The binder covered a stretch of the hemin import ATP-binding protein HmuV where short helices and loops presented greasy side chains, exposed backbone and scattered charges. All structures and binding effects described here were computed, and none was checked by experiment.

Target sequence: MIAAQGLSFAYGTDAPVLSDVSLRTHDGEVLGIIGPNGSGKSTLIGLLSGALHPTGGTVEVDGVPLTALRPKERARAIAVVAQESELALGLSAAEMVLLGRSPHLRDFQRTGAIDEKIAATALHQVGLAGHGRRRVAELSGGQRQRVSIARALAARAPYILLDEPINHLDVRYQHEVMALIRGLEATVVVILHDLNLAARYCDRLVLLDKGRVRAEGTPGEVLDPALVGEVYGLGVHRVEMGDTVQLLFEPGEGRE

Starting binder, a 64-residue miniprotein: MSKLEKLLEKAVKNPNRENSMDLYSDPDFQKIMQIAGIFYSKDEIVDKETAKFFLELLKKIISR

Modelled complex:
């Protein structure tokens, strides 16, 4: 499991972004991180991946502190799907996916036939079989996101962290990408802004607000209308829909 | 040919704290780490082998 214990973080001498954040993953689970903008969600992903060093607290992966792992060793355990970099636009989809094999290469080695097979399998898993020769620049936003997920799948890491993987997608593609994520055989941590998609596709949620955990549990436990309304500053109604919940939002008093 | 290419060449030759701090100050280095999926925090020294991998990746990207 990934285990974060008492995490705190601040940039230089700035006010803390995170304060005393603890969480644990469960094997094969999709854990959703929700909260308003500025609540610390992307910073938390940076700490869990080892891209940021915590001001306090610890992160462990399978009982091993991240600080005891070299960056390539962390990359073999934890794959990250972050928001796009324009530098990769000139690469083909296959070349981009093949980069997921980088943590497994010995020094100065090139990718080989087995890495190409893994990359092709990853492209197939995201519904892009046969698209490997297309340049990333020629893909739609939804297809680029699937290439980024396939790169993470090619790493064969037991943990996958996704930072807003459905941002800027239309509603159909949002559901397709979330269904893909839910079907992965990895343990997943995903940042989501849409609480209703989080409710539908995540097994558990962590609600961040002002750098602190306000709630953790199942969607039904976390998506309490009074709590969500307080955190987001909106009126909230909740509808039970079979085995899930959905939220309806209204502008709150004093929000104009 | 870019500033980052020169910084990576320095890190390959001399993997030390000063050369690593120069990398962390370059906004394109953050992008290269993100593309590669291999992340260093500012407290770490970028080793020779990984710096060479990043250099070869950058050369591949700019050749497009």
């Amino acid at each position: 499991m990934i285990a974060a214990q008492g995490l705190s973080f601040a940039y230089g001498t700035d006010a803390p972004v995170l304060s005393d954040v603890s969480l644990r993953t469960h094997d094969g689970e999709v854990l959703g991180i929700i909260g308003p903008n500025g609540s610390g969600k992307s910073t938390l992903i940076g700490l869990l991946s080892g891209a940021l060093h915590p001001t306090g607290g610890t992160v462990e992966v399978d009982g091993v502190p991240l600080t005891a792992l070299r960056p390539k060793e962390r990359a073999r355990a934890i794959a990250v799907v972050a928001q796009e970099s324009e530098l990769a636009l000139g690469l083909s989809a296959a070349e981009m996916v093949l980069l997921g094999r980088s943590p497994h290469l010995r020094d100065f080695q090139r990718t080989g036939a087995i890495d190409e097979k893994i990359a092709a399998t990853a492209l197939h898993q995201v519904g892009l079989a046969g698209h490997g020769r297309r340049r990333v620049a020629e893909l739609s936003g939804g297809q680029r996101q699937r290439v980024s997920i396939a790169r993470a799948l090619a790493a064969r890491a037991p943990y996958i962290l996704l930072d807003e993987p459905i941002n800027h997608l239309d509603v159909r593609y949002q559901h397709e990408v979330m269904a893909l994520i839910r079907g992965l055989e990895a343990t997943v941590v995903v940042i989501l802004h849409d609480l209703n998609l989080a409710a539908r596709y995540c097994d558990r949620l962590v609600l961040l607000d002002k750098g602190r955990v306000r709630a953790e549990g199942t969607p039904g436990e976390v998506l309490d209308p009074a709590l969500v309304g307080e955190v987001y500053g909106l009126g909230v109604h909740r509808v039970e829909m079979g085995d899930t919940v959905q939220l309806l939002f209204e502008p709150g008093e004093g929000r104009e | 040919m870019s500033k980052l290419e020169k910084l990576l060449e320095k890190a390959v030759k001399n993997p030390n704290r000063e050369n690593s701090m120069d990398l962390y100050s370059d906004p394109d280095f953050q992008k290269i780490m993100q593309i590669a999926g291999i992340f260093y925090s500012k407290d770490e020294i970028v080793d020779k082998e990984t710096a060479k991998f990043f250099l070869e990746l950058l050369k591949k990207i700019i050749s497009r």

At the start, the binder's third helix lay against the target's Ser85 to Ala88 loop. The following binder loop reached the target's Ala51, Pro71, Arg74 and Val80, and its fourth helix ran across the target's Leu91, Glu95, Leu99 and Phe108. Each variant was built on, and compared with, the working design, meaning the best one so far.

With glycine in place of Thr50, the binder ended up with far worse predicted binding. This fourth-helix threonine had only grazed the target's Lys72, and the variant could not be placed on the target with confidence. Glycine makes helices floppier, so the cost may have fallen on the binder's fold.

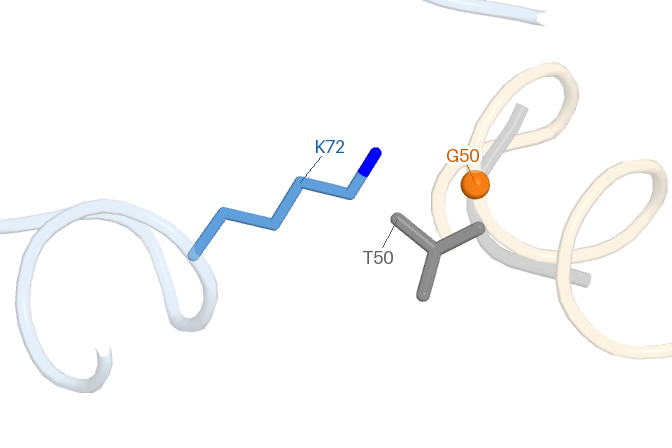
Glycine (orange) in place of Thr50 (gray) near the target's Lys72 (blue), with the variant laid onto the earlier pose. Each close-up shows one of several predicted models, with close polar atoms joined by dashes; some don't hold up in repeat predictions, and the text doesn't count them.

When the binder took methionine in place of Glu44 and tyrosine in place of Glu49, its complex was predicted to form much less readily. Loop residue 44 traded a salt bridge with the target's Arg74 for contact with Pro71. Fourth-helix residue 49 stayed on the target's Phe108 and no longer set a negative charge beside Asp107. Losing the bridge may have outweighed that relief, but the mutations were not tested separately.

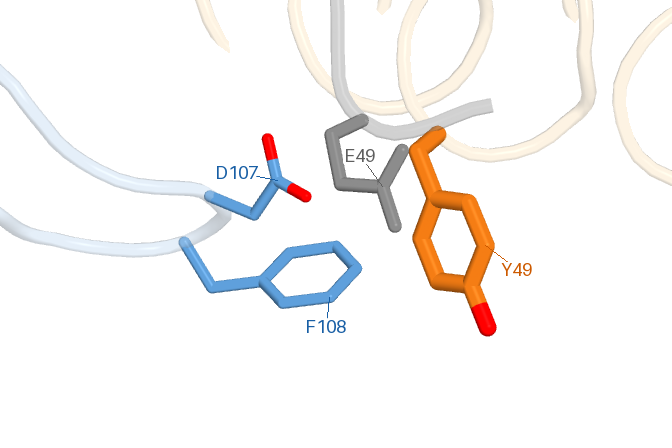
Tyrosine in place of Glu49, with the target's Asp107 and Phe108.

Taken alone, isoleucine in place of Tyr40 was expected to bind about as tightly as the working design. Both loop side chains rested on the target's Pro71, suggesting that this contact did not require an aromatic ring. The binder's Lys60 also lost its salt bridge to the target's Glu95, at no evident cost. The mutation was not kept.

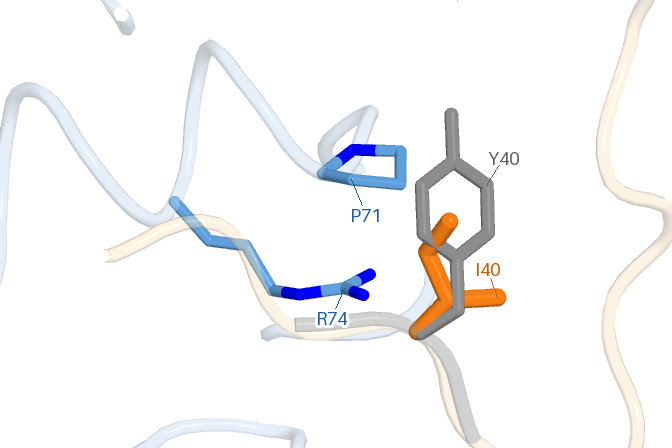
Isoleucine in place of Tyr40, with the target's Pro71 and Arg74.

Glutamate in place of Asp28, paired with phenylalanine in place of Leu57, was unfavorable for predicted binding. Third-helix residue 28 lost a marginal contact with the target's Leu87. In the fourth helix, the new ring reached beyond the target's Leu99 to Leu91 and Phe108, while the binder's Lys31 came off Leu87. The bulkier residue may have disturbed the fit nearby, though either mutation could have been responsible.

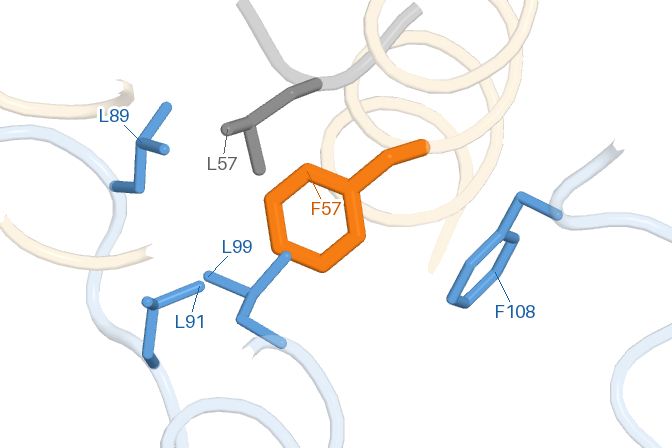
Phenylalanine in place of Leu57, with the target's Leu89, Leu91, Leu99 and Phe108.

Modeled binding with serine in place of Phe39 and aspartate in place of Glu49 was severely impaired. Loop residue 39 kept its backbone hydrogen bond to the target's Arg74 and its contact with Ala51, but no longer reached Val80. The shorter acid at 49 lost the target's Phe108 while remaining beside the like-charged Asp107. Both gave up nonpolar contact, and their shares of the loss could not be separated.

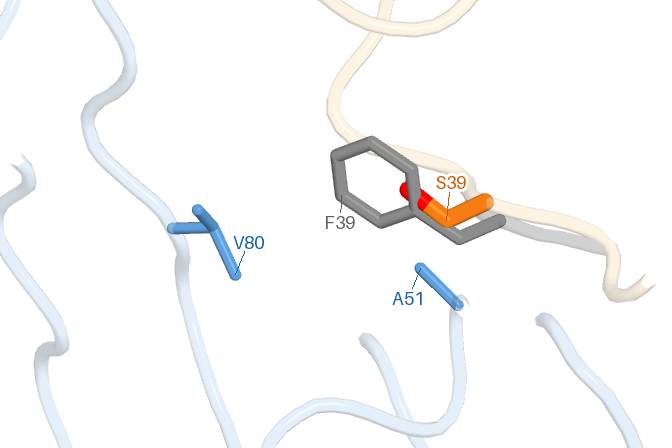
Serine in place of Phe39, with the target's Ala51 and Val80.

Arginine in place of Lys31 and leucine in place of Ala36, both in the third helix, strongly disfavored predicted binding. The lysine had leaned on the target's Leu87, and the alanine had just brushed Leu99 and Ser102. No reliable pose emerged for the variant, so crowding by either larger side chain remained only a possibility.

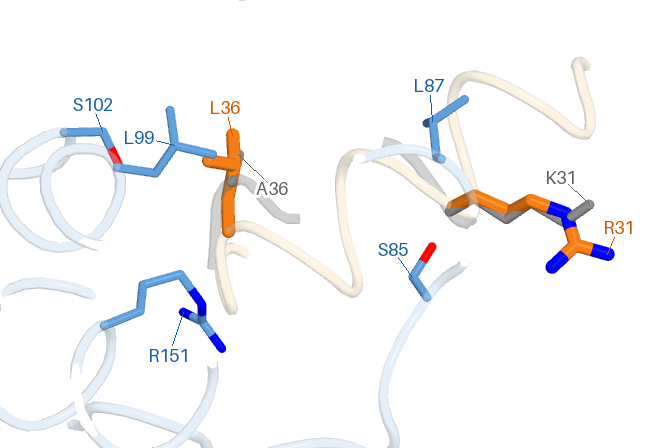
Arginine in place of Lys31 and leucine in place of Ala36, with the target's Ser85, Leu87, Leu99, Ser102 and Arg151.

As for leucine in place of Phe39, the binder came out far worse in predicted binding. The ring had lain against the target's Ala51 and Val80, whereas the leucine variant found no dependable pose. Being hydrophobic was apparently not enough here, and the branched shape may have fitted poorly.

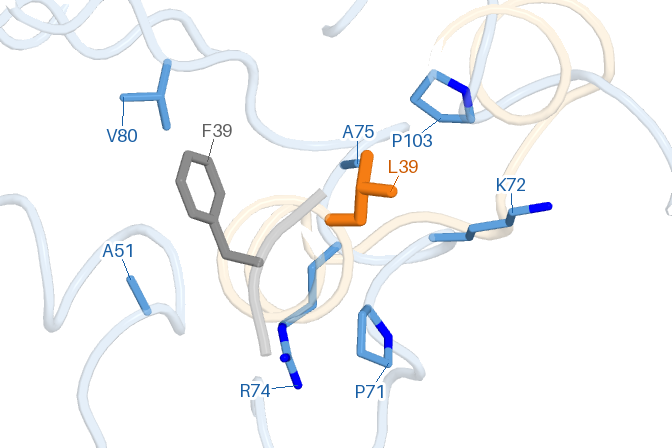
Leucine in place of Phe39, laid onto the earlier pose among target residues including Ala51, Arg74 and Val80.

Given asparagine in place of Gly37 and aspartate in place of Glu49, the complex was expected to form far less readily. Gly37, just after the third helix, had made only glancing contact with the target's Ala75, and Glu49 had lain against Asp107 and Phe108. The variant's pose was too uncertain to interpret. Both variants carrying Asp49 had fared badly, but each also held another mutation.

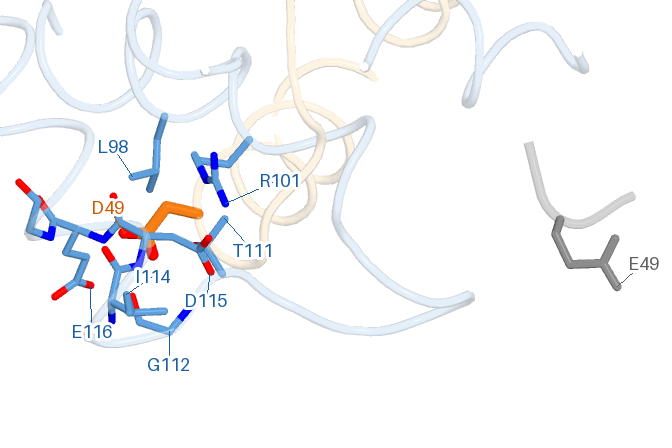
Aspartate in place of Glu49, laid onto the earlier pose, with target residues including Leu98, Arg101 and Asp115.

On its own, tryptophan in place of Leu57 was predicted to bind much less tightly than the working design. It added the target's Leu91 and Glu95 to the existing Leu99 contact, but the binder's Ile61 lost Leu87 and its Lys60 no longer packed on Glu95. The large indole probably made room for itself at its neighbors' expense.

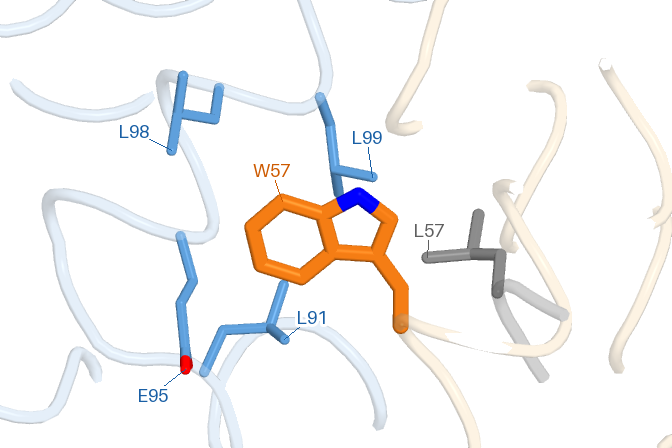
Tryptophan in place of Leu57, with the target's Leu91, Glu95, Leu98 and Leu99.

Isoleucine in place of Gly37 was highly unfavorable for computed binding. The faint contact with the target's Ala75 gave way to no trustworthy pose at all. Glycine fits tight spaces and permits backbone angles that branched residues resist, and either property might explain this result and contribute to the earlier one with asparagine.

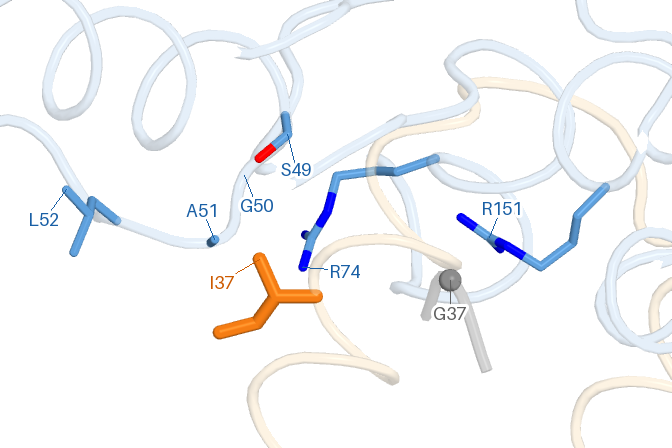
Isoleucine in place of Gly37, laid onto the earlier pose near target residues including Ala51, Leu52 and Arg74.

Predicted binding with asparagine in place of Phe39 was roughly preserved, and the working design stayed unchanged. Like serine, asparagine lost the target's Val80 but retained Ala51 and the backbone hydrogen bond to Arg74. The ring was therefore seemingly dispensable. Asparagine's flat amide might have fitted where leucine could not, but the contacts did not explain the difference.

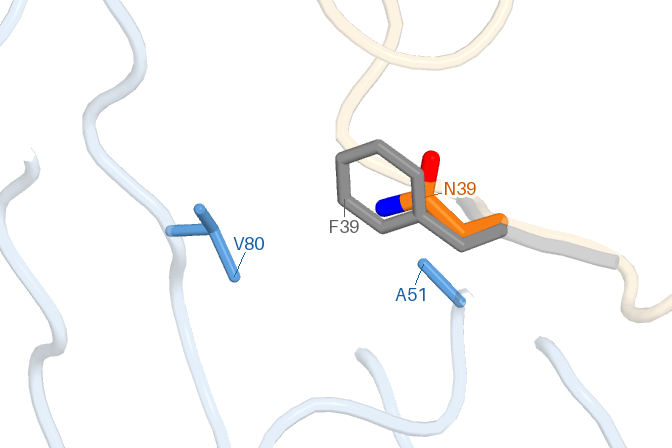
Asparagine in place of Phe39, with the target's Ala51 and Val80.

Glutamine in place of Lys31, within the third helix, favored modeled binding. Lysine had merely rested on the target's Leu87. Glutamine kept that contact and added hydrogen bonds to Ser85 and to the backbone of Glu86 and Leu87. An amide can both donate and accept hydrogen bonds, which probably suited this exposed loop. Elsewhere, the binder's Ile35 reached the target's Leu99, and its Glu49 moved away from Asp107. This variant became the working design.

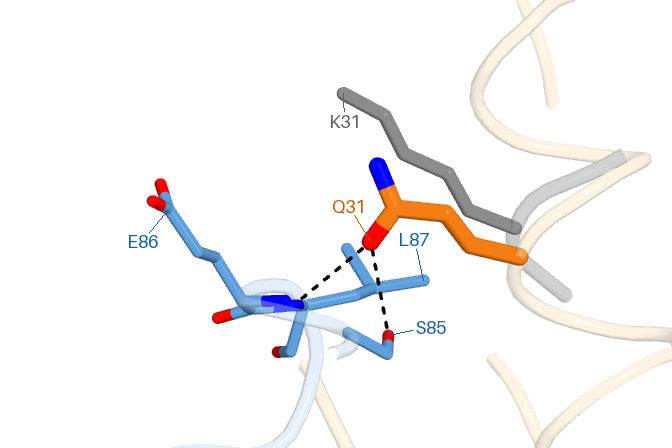
Glutamine in place of Lys31, with the target's Ser85, Glu86 and Leu87.

With leucine in place of Ile35 and phenylalanine in place of Lys60, the binder ended up with better predicted binding. Third-helix residue 35 kept the target's Ala88 and Leu99, exchanging Leu87 and a backbone hydrogen bond to Arg151 for Ser85 and Met96. Fourth-helix residue 60, which by then touched only the target's Phe108, spread onto Leu91 and Glu95 too. The binder's Glu56 also gained a hydrogen bond to the backbone of the target's Phe108. Better nonpolar coverage was a plausible cause, though neither mutation could be credited alone. Both joined Gln31 in the working design.

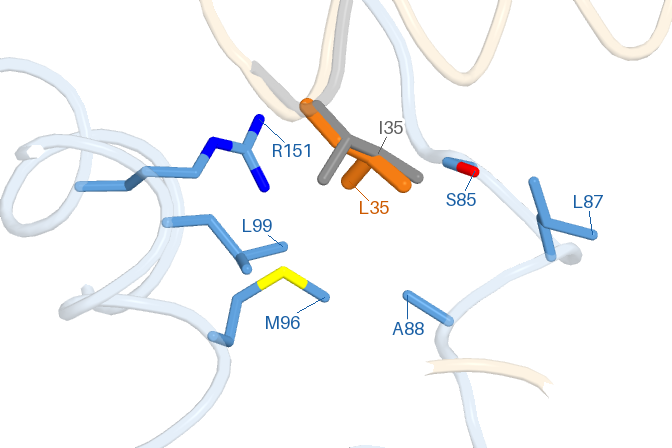
Leucine in place of Ile35, with target residues including Ser85, Ala88, Met96 and Leu99.

When this design received phenylalanine in place of Leu57, its complex was predicted to form less readily. The ring touched the same target residues as leucine, Leu99 and Phe108, while the binder's Gln31 lost its hydrogen bonds to the target's backbone and its Tyr24 lost one to Ala51. As with tryptophan, extra bulk seemed to unsettle other contacts, so Leu57 stayed.

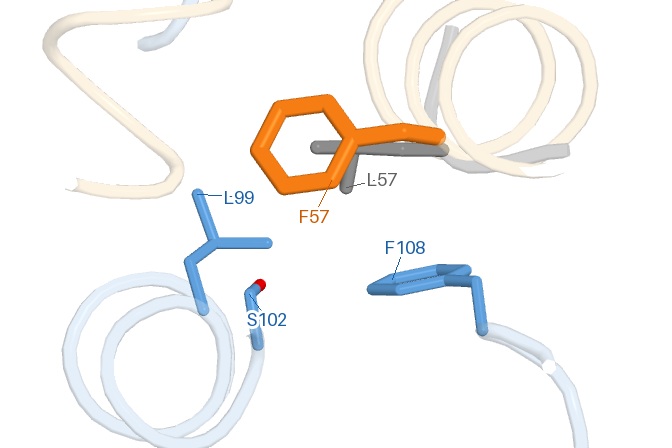
Phenylalanine in place of Leu57, with the target's Leu99, Ser102 and Phe108.

Taken alone, proline in place of Leu58 was expected to bind far less tightly than the working design. Leucine had scarcely met the target's Leu87, and proline made no consistent contact. Proline lacks the backbone hydrogen that a helix needs and probably distorted the fourth helix. The effects reached the binder's Leu35, which lost the target's Ser85 and Ala88.

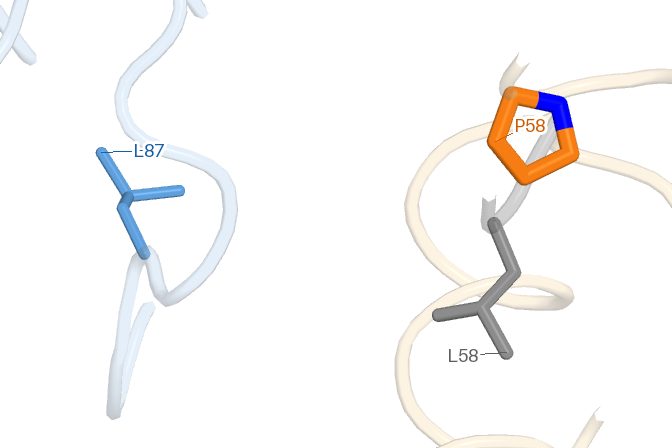
Proline in place of Leu58, with the target's Leu87.

Histidine in place of Phe39, together with valine in place of Ile61, was unfavorable for predicted binding. Histidine still touched the target's Ala51 and Val80 but lost the backbone hydrogen bond to Arg74. The shorter fourth-helix valine left the target's Leu87 and only skimmed Leu99. The binder shifted, and its Ile32 also came off Leu87. A loosened hold at either site could have been the cause.

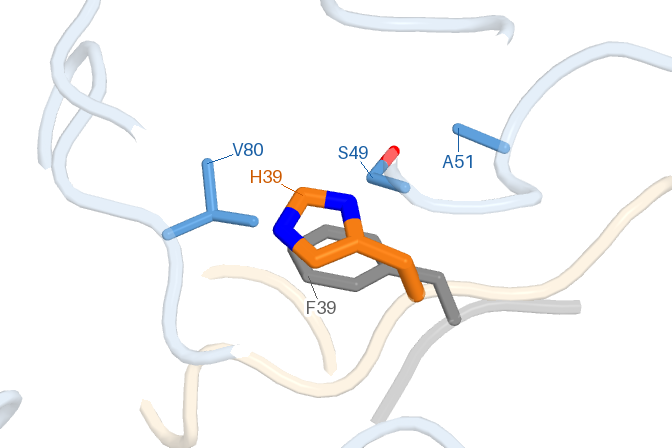
Histidine in place of Phe39, with the target's Ser49, Ala51 and Val80.

The best design overall thus carried Gln31, Leu35 and Phe60. It was predicted to bind better than the starting binder, with a confidently modeled interface.

Final sequence: MSKLEKLLEKAVKNPNRENSMDLYSDPDFQQIMQLAGIFYSKDEIVDKETAKFFLELLKFIISR

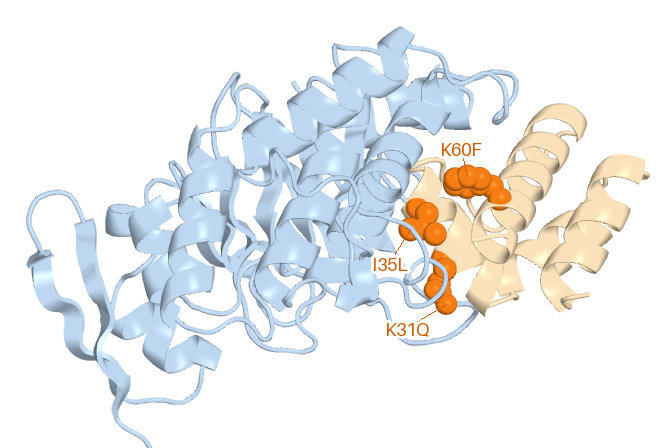
The whole final complex, with the target pale blue, the binder pale orange and the side chains that differ from the start as orange spheres.

For this target, the predictions favored a nonpolar core edged with well-placed polar groups. Glutamine at binder position 31 suited the target's Ser85 to Leu87 loop, with the binder's Ile32 and Ile61 also covering Leu87. The binder's Leu35, Phe53, Leu57 and Phe60 spread over the patch around the target's Leu91, Met96, Leu99 and Phe108, although Leu35 and Phe60 were supported only as a pair. In the binder's loop, position 39 accepted phenylalanine or asparagine, both with a backbone hydrogen bond to the target's Arg74, and position 40 accepted tyrosine or isoleucine. The binder's Glu44 and Arg64 retained salt bridges to the target's Arg74 and Glu95, though neither was tested alone.

The predictions argued against large aromatic rings at binder position 57, leucine at 39, a bulky replacement for Gly37, and glycine at 50 or proline at 58 in the fourth helix. They favored side chains that extended contact while leaving the rest of the interface seated.